# Recognition of an S4 RNA-binding domain by an antibody Fv

A surface that mixes glycines with long, charged side chains poses two problems for a binder. Glycine offers little beyond its backbone, whereas arginine, lysine and glutamate are flexible and costly to strip of water. The site considered here, on the S4 RNA-binding domain of tyrosine--tRNA ligase from Bartonella quintana, presented both across a helix and the neighboring loops and strands.

Target sequence: AGLLALLVQAGLAKSNSEARRHIQGGGIRVNDQIIEDETCLILEEDINAQGIIKLSFGKKKHVLIKPL

Starting Fv: VH: QITLKESGPTLVKPTQTLTLTCTVSGFSLTEYNVHWIRQPPGKALEWLGVILHRDRKYYNAAFMSRLTITKDNSKNQVVLTMNNMDPVDTATYYCARDLDGLFYFDYWGQGTLVTVSS VL: DIQMTQSPSSLSASVGDRVTITCKASQDIDEMLAWYQQKPGKAPKLLIYDASTRHTGVPDRFSGSGYGTDFTFTISSLQPEDIATYFCQQSFDNPPTFGQGTKLEIK

Predicted starting complex, target first:
Amino acid sequence: AGLLALLVQAGLAKSNSEARRHIQGGGIRVNDQIIEDETCLILEEDINAQGIIKLSFGKKKHVLIKPL
Amino acid sequence: QITLKESGPTLVKPTQTLTLTCTVSGFSLTEYNVHWIRQPPGKALEWLGVILHRDRKYYNAAFMSRLTITKDNSKNQVVLTMNNMDPVDTATYYCARDLDGLFYFDYWGQGTLVTVSS
Amino acid sequence: DIQMTQSPSSLSASVGDRVTITCKASQDIDEMLAWYQQKPGKAPKLLIYDASTRHTGVPDRFSGSGYGTDFTFTISSLQPEDIATYFCQQSFDNPPTFGQGTKLEIK
């Protein structure tokens, strides 16, 4: 799935446009790694050992995504 | 509490290089982005560029060939270097912090007027 | 670059009046718009972001609305301290760009 859509679905952004800007501004991490490509796709290999993908907005706001 | 302050020369001759320093307090440059924005007298604000907390940079394409933005996290300083100054570059120069990487500018320095003239 | 056009260029109103300023983007920018207040000799102050979200500490009389290309900024009851230039800024794409401003005066 596209990272922008996941950020909106997770409530970390109000729109794809806000999500894109936040990625460009360096505020988004996936599994604690900063993502700077707004076209990033979230794939099965991004699922960590606990079966979770961690999305982060800034230093303090995190959402855990369980695929399915 | 959160402050930004621009410092540097106020008068520059045409063709010279401008160097401005933004000194920040109340936040870490490892966590927040700092932008440079200028305002020519009586005209709209113009965004020049940004250095992200991770050191990635974006420049306005109109100025890209003449701009360098650098920072020193331990000194709380962001430095703007702008080559080949021209009288049309006369403006008040601001540094500003954005709101969570969304490029809305919630904290600004007071600005410094730079005049480019012979 | 996305061009931001404001209307009107200047405005004179009385204390207590409802003041409305508009901003038009040259392309669809969703809600990615901010409004700033700038008093003479001072840095801009962020009032509204994401078209309608009031920044911390901004009085309730300031509001914004809009989506797409057409945006409105409103002061519901003008106060003497609201004399300033107001301008919009899009954050949809690089470079972020600013409207030319609306100078607000008290008559």

Every structure, and every verdict on whether binding rose, fell or held, was computed rather than measured. Antibody residues are marked heavy or light and numbered sequentially along each chain. Each variant was compared with the parent sequence, meaning the best design up to that point.

## Heavy F103->N

Heavy F103, in CDR-H3, lay against target R21. If tested, an asparagine here was expected to come out behind the parent sequence. The variant could not be placed reliably on the target, but a small amide was probably a poor substitute for a broad ring beside the arginine. Phenylalanine stayed.

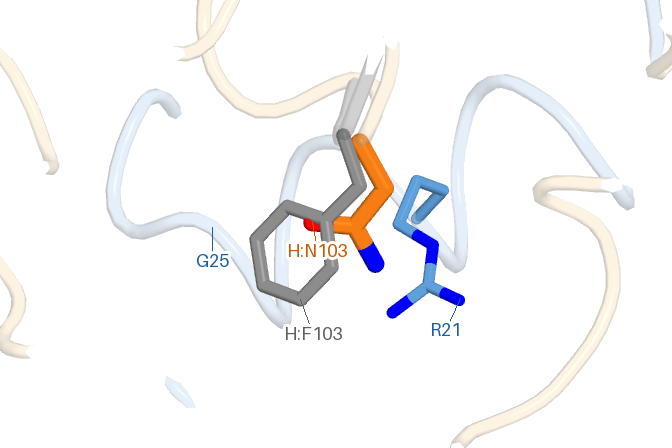
Heavy F103->N overlaid on the parent pose, with the old side chain gray, the new one orange, and target R21 and G25 blue. These views use one predicted model apiece and draw its polar contacts as dashes; a bond that most other predictions lack is treated as absent in the text.

## Heavy L102->R

The adjacent heavy L102 touched E18, R21 and H22 of the target helix. Arginine was evaluated in its place, and the computed call was favorable. The new side chain rested on target F57, although near the like charge of target K14. Elsewhere, heavy Y58 gained packing against target Q24, and the light chain's hydrogen bonds to target S15 and S17 were reshuffled. Arginine's reach toward an aromatic ring may have helped, and the substitution was carried forward.

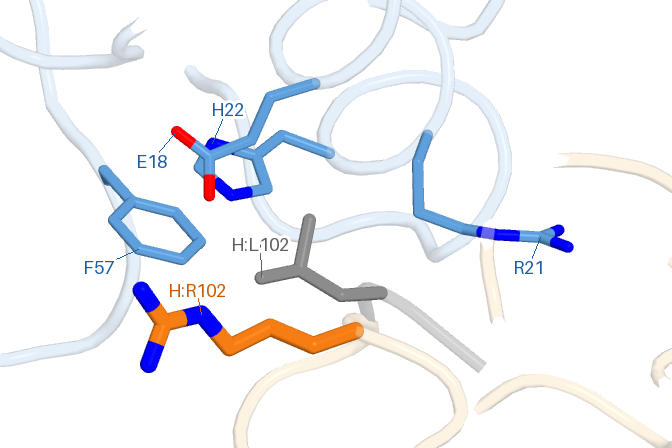
Heavy L102->R with target E18, R21, H22 and F57.

## Heavy R54->T

In CDR-H2, heavy R54 leaned on target loop residue I34. A look at threonine showed improved predicted binding. It preserved that contact and added a hydrogen bond to target E36, suggesting that a short side chain bearing both a methyl and a hydroxyl suited this mixed patch. Heavy T54 entered the parent sequence.

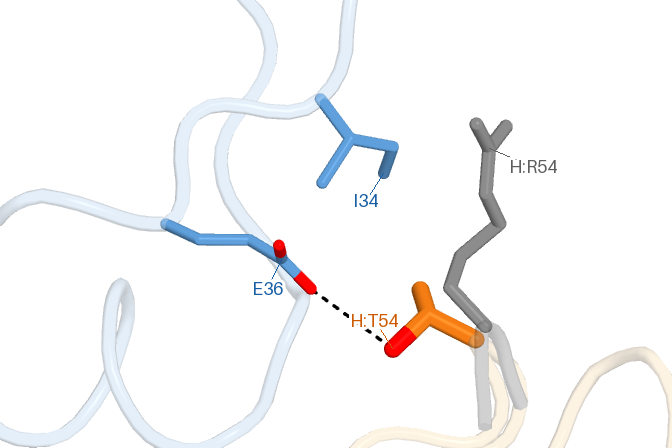
Heavy R54->T beside target I34 and E36.

## Light D50->R + D93->Y + N94->Q

Light D50, in CDR-L2, formed a salt bridge with target K14 while lying near target E18. In CDR-L3, light D93 paired with target R20, and light N94 hydrogen-bonded to target R21. The prediction for the three substitutions together: a far worse binder.

No dependable pose emerged. Removing two acids that faced basic residues was a plausible cause, but the loss could not be assigned to any one substitution, and none was kept.

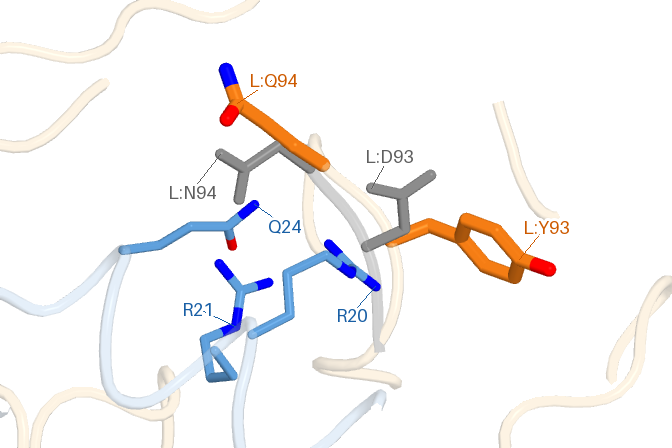
Light D93->Y + N94->Q overlaid on the parent pose, with target R20, R21 and Q24.

## Heavy L52->D

Heavy L52, in CDR-H2, covered target G25. With aspartate in its place, the Fv was predicted to bind far more loosely. Its position on the target was uncertain, though burying a carboxylate against glycine, with no countercharge there, would presumably be costly. Leucine was retained.

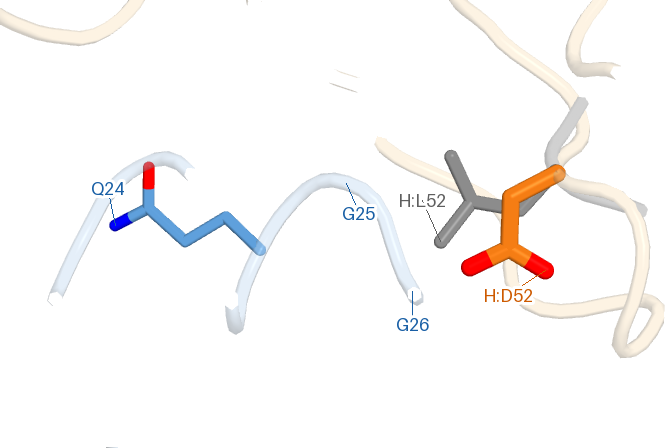
Heavy L52->D near target Q24, G25 and G26.

## Heavy L52->Y

The same leucine over target G25 was exchanged for tyrosine. In a test, this variant was expected to finish far behind the parent sequence. Again the binding geometry was unresolved. The larger, rigid ring may not have fitted so near the target backbone, and the variant was set aside.

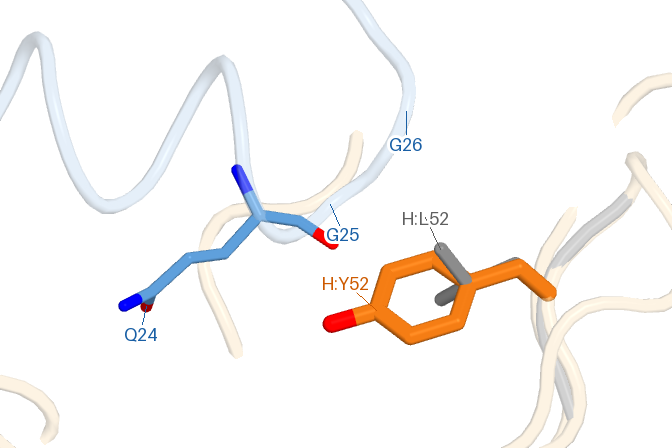
Heavy L52->Y overlaid on the parent pose, with target Q24, G25 and G26.

## Heavy R56->Y

Heavy R56, also in CDR-H2, lay along target E36 and hydrogen-bonded to its backbone. When tyrosine was assessed here, the predicted effect was unfavorable. The ring only grazed that glutamate, and the hydrogen bonds from heavy T54 to target E36 and from heavy Y58 to target Q24 disappeared. New light-chain contacts apparently did not compensate. Arginine seemed to support a local polar network, and it stayed.

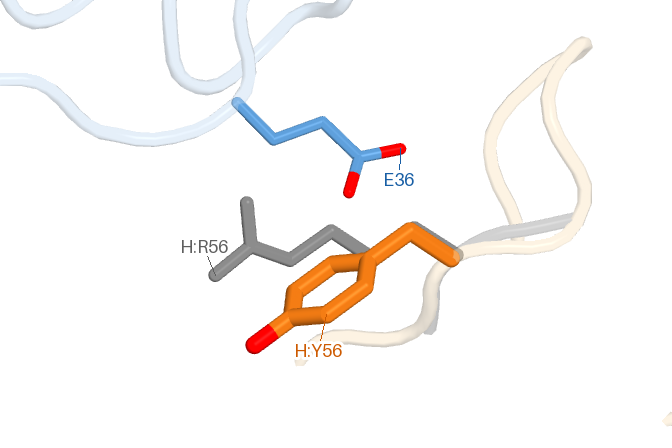
Heavy R56->Y beside target E36.

## Heavy L52->P

Proline was placed at heavy 52, where leucine met target G25. On examination, it greatly impaired modelled binding, leaving no trustworthy pose. Proline is nonpolar but short, and it constrains the backbone. Together with aspartate and tyrosine, it suggested that leucine's shape mattered as well as its hydrophobicity. The parent sequence was unchanged.

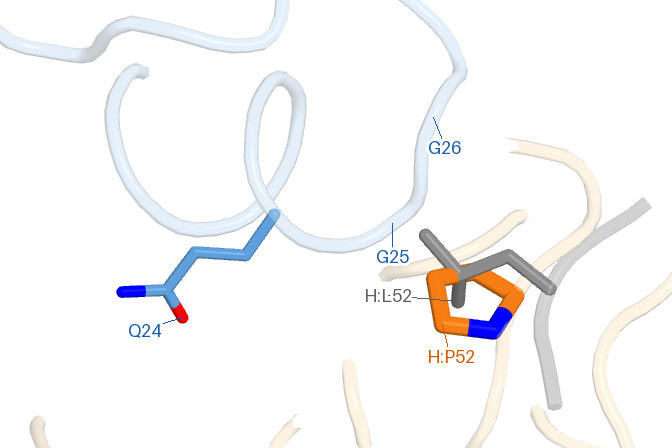
Heavy L52->P with target Q24, G25 and G26.

## Light D50->L

Leucine replaced light D50, whose carboxylate lay near both the opposite charge of target K14 and the like charge of target E18. The computed result: essentially no change in binding. Leucine gave up the salt bridge and settled against target E18, so lost attraction may have been balanced by new packing and relief from repulsion. Aspartate remained.

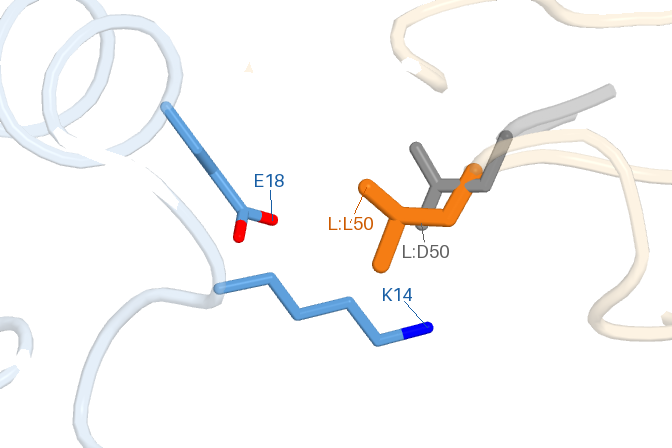
Light D50->L with target K14 and E18.

## Heavy F103->E

Glutamate took the place of the heavy F103 ring that lay on target R21. Once it was installed, the Fv was expected to hold the target much more loosely. The model offered no reliable contacts to inspect, but the result echoed asparagine in pointing to a need for a large nonpolar surface. The substitution was dropped.

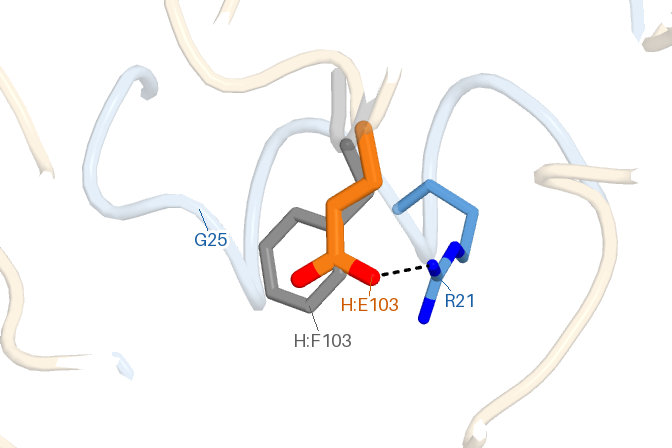
Heavy F103->E near target R21 and G25.

## Light D30->S

Light D30, in CDR-L1, made only glancing contact with target S15 and S17. If tested, serine was expected to come out about level with the parent sequence. It formed no persistent contact with the target, implying that the aspartate had contributed little in this setting. The variant was not carried forward.

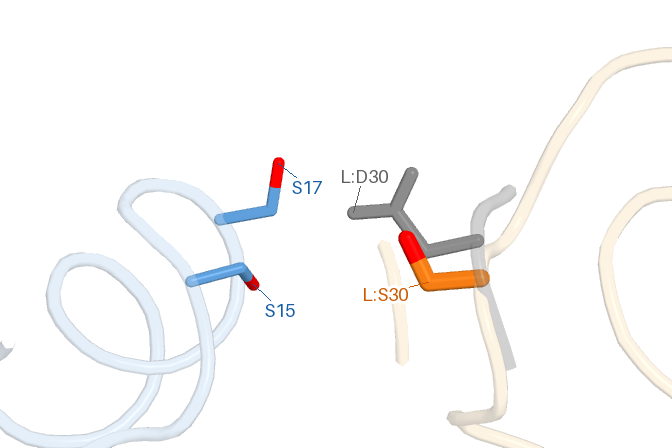
Light D30->S beside target S15 and S17.

## Heavy G101->Y

Heavy G101, in CDR-H3, scarcely reached target R21 and G25. Tyrosine was evaluated for its effect on binding, and the prediction was favorable. Its ring spread across target G25, G26, G27, F57 and G58. Glycines leave backbone exposed, and a flat aromatic group probably complemented that surface.

Heavy R102 lost a salt bridge that it had by then formed with target E18 and came near target K61, while light E31 gained a bridge to target K14. Heavy Y101 joined the parent sequence.

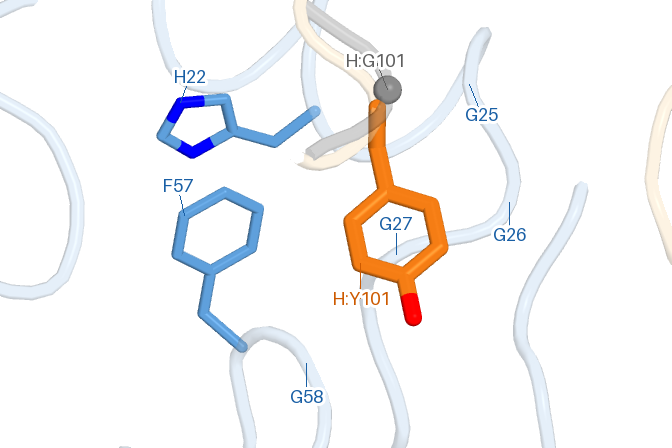
Heavy G101->Y with target H22, G25, G26, G27, F57 and G58.

## Heavy F103->E alongside heavy Y101

With tyrosine now at heavy 101, heavy F103 still rested on target R21, and glutamate received another look. It severely weakened predicted binding. This time contacts were visible: glutamate both touched target R21 and formed a salt bridge with it, while light M32 lost contact with target S17 and light D93 lost a backbone hydrogen bond to target R21. The ion pair apparently could not repay the loss of the ring and the cost of desolvating a charge. Phenylalanine was kept.

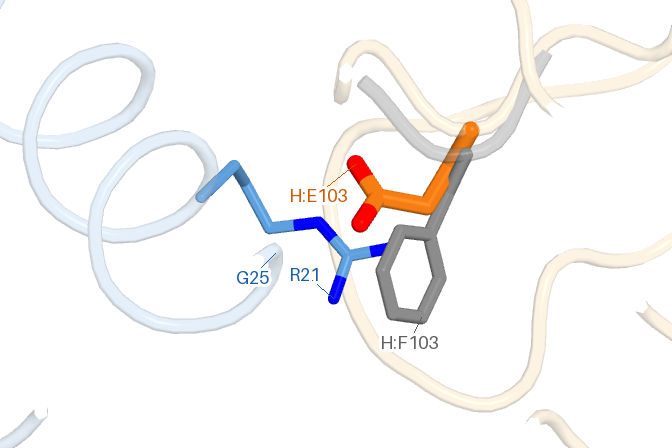
Heavy F103->E with target R21 and G25.

## Heavy H53->A

Alanine replaced heavy H53, a CDR-H2 residue that pressed against target G26 and hydrogen-bonded to its backbone. The modelled verdict: a worse binder. Alanine made no lasting contact, and the bond between heavy T54 and target E36 was also lost. Histidine likely supplied both the reach and the polar group needed to engage bare backbone, and it was retained.

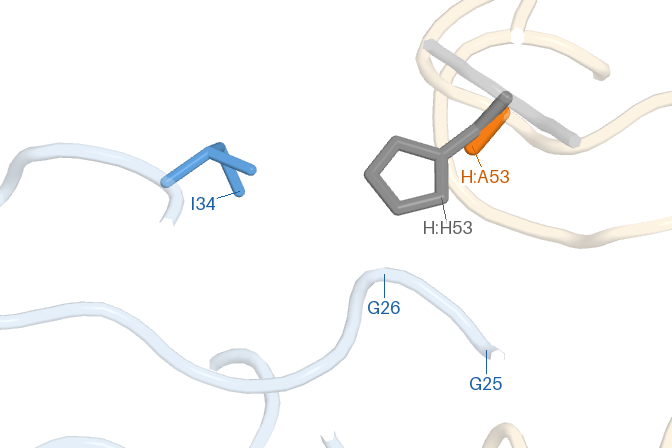
Heavy H53->A near target G25, G26 and I34.

## Light D30->E + F92->L + P96->L

Light D30 now hydrogen-bonded to target S15. In CDR-L3, light F92 lay on target S17, and light P96 brushed target R21. With all three substitutions in place, the Fv was predicted to bind more tightly.

The longer light E30 bonded to both target S15 and S17. The backbone of light L92 took over from that of light D93 in bonding to target R21, while light L96 remained marginal. Heavy R102 regained its bridge to target E18, and heavy F103 extended onto target Q24 and G25. The benefit may therefore have been partly indirect, though no single substitution could be credited. All three were carried forward.

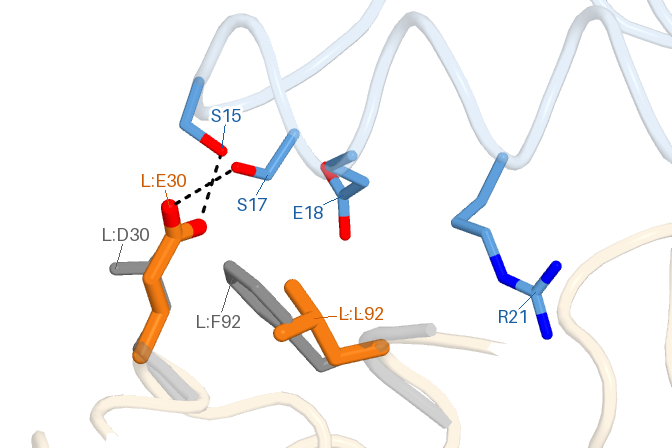
Light D30->E + F92->L with target S15, S17, E18 and R21.

## Light L96->V

Light L96, which only skimmed target R21, was shortened to valine. A test was expected to place this variant roughly level with the parent sequence. Valine touched the arginine just as lightly. Heavy R102 lost its bridge to target E18, and heavy F103 withdrew from target Q24 and G25, so the contacts did not explain the even result. Leucine stayed.

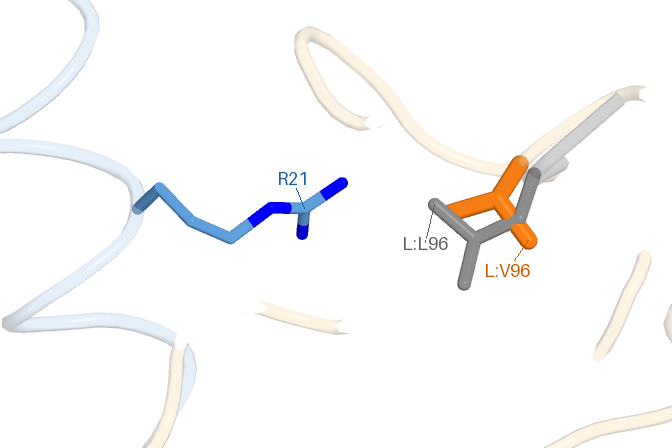
Light L96->V beside target R21.

## The resulting Fv

The best design overall combined heavy R54->T + G101->Y + L102->R with light D30->E + F92->L + P96->L. Its predicted binding was far better than that of the starting Fv, and its interface was modelled with confidence.

Final sequence: VH: QITLKESGPTLVKPTQTLTLTCTVSGFSLTEYNVHWIRQPPGKALEWLGVILHTDRKYYNAAFMSRLTITKDNSKNQVVLTMNNMDPVDTATYYCARDLDYRFYFDYWGQGTLVTVSS VL: DIQMTQSPSSLSASVGDRVTITCKASQDIEEMLAWYQQKPGKAPKLLIYDASTRHTGVPDRFSGSGYGTDFTFTISSLQPEDIATYFCQQSLDNPLTFGQGTKLEIK

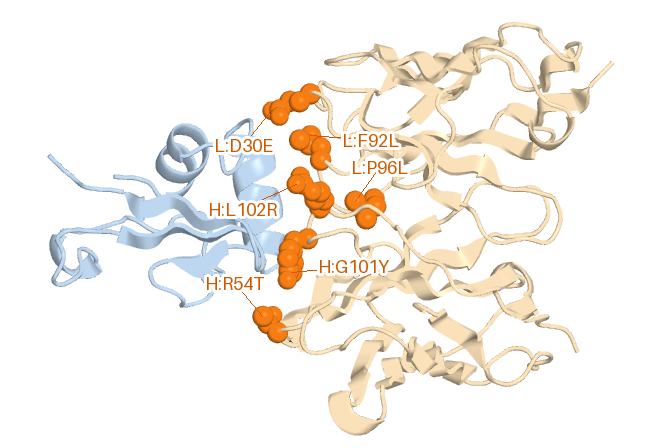
The whole final complex, with the target pale blue, the Fv pale orange, and side chains that differ from the start as orange spheres.

## What the site asked of a binder

The predictions favored close coverage of the target's glycine-rich patch: leucine at heavy 52, a hydrogen-bonding histidine at heavy 53 and a broad aromatic ring at heavy 101. Near target I34 and E36, they preferred a compact hydroxyl-bearing residue at heavy 54 and arginine at heavy 56. Arginine was also favored at heavy 102, where it reached target F57. Target R21 was best served by phenylalanine at heavy 103, accompanied by hydrogen bonds from light N94 and the backbone of light 91 and 92.

Light 30, 50 and 96 each tolerated a single substitution with little predicted effect. The calculations disfavored aspartate, tyrosine or proline at heavy 52, truncation of heavy 53, tyrosine at heavy 56, and the combination light D50->R + D93->Y + N94->Q. They also argued against trading the heavy F103 ring for a small polar or acidic side chain, even one that formed a salt bridge with the target.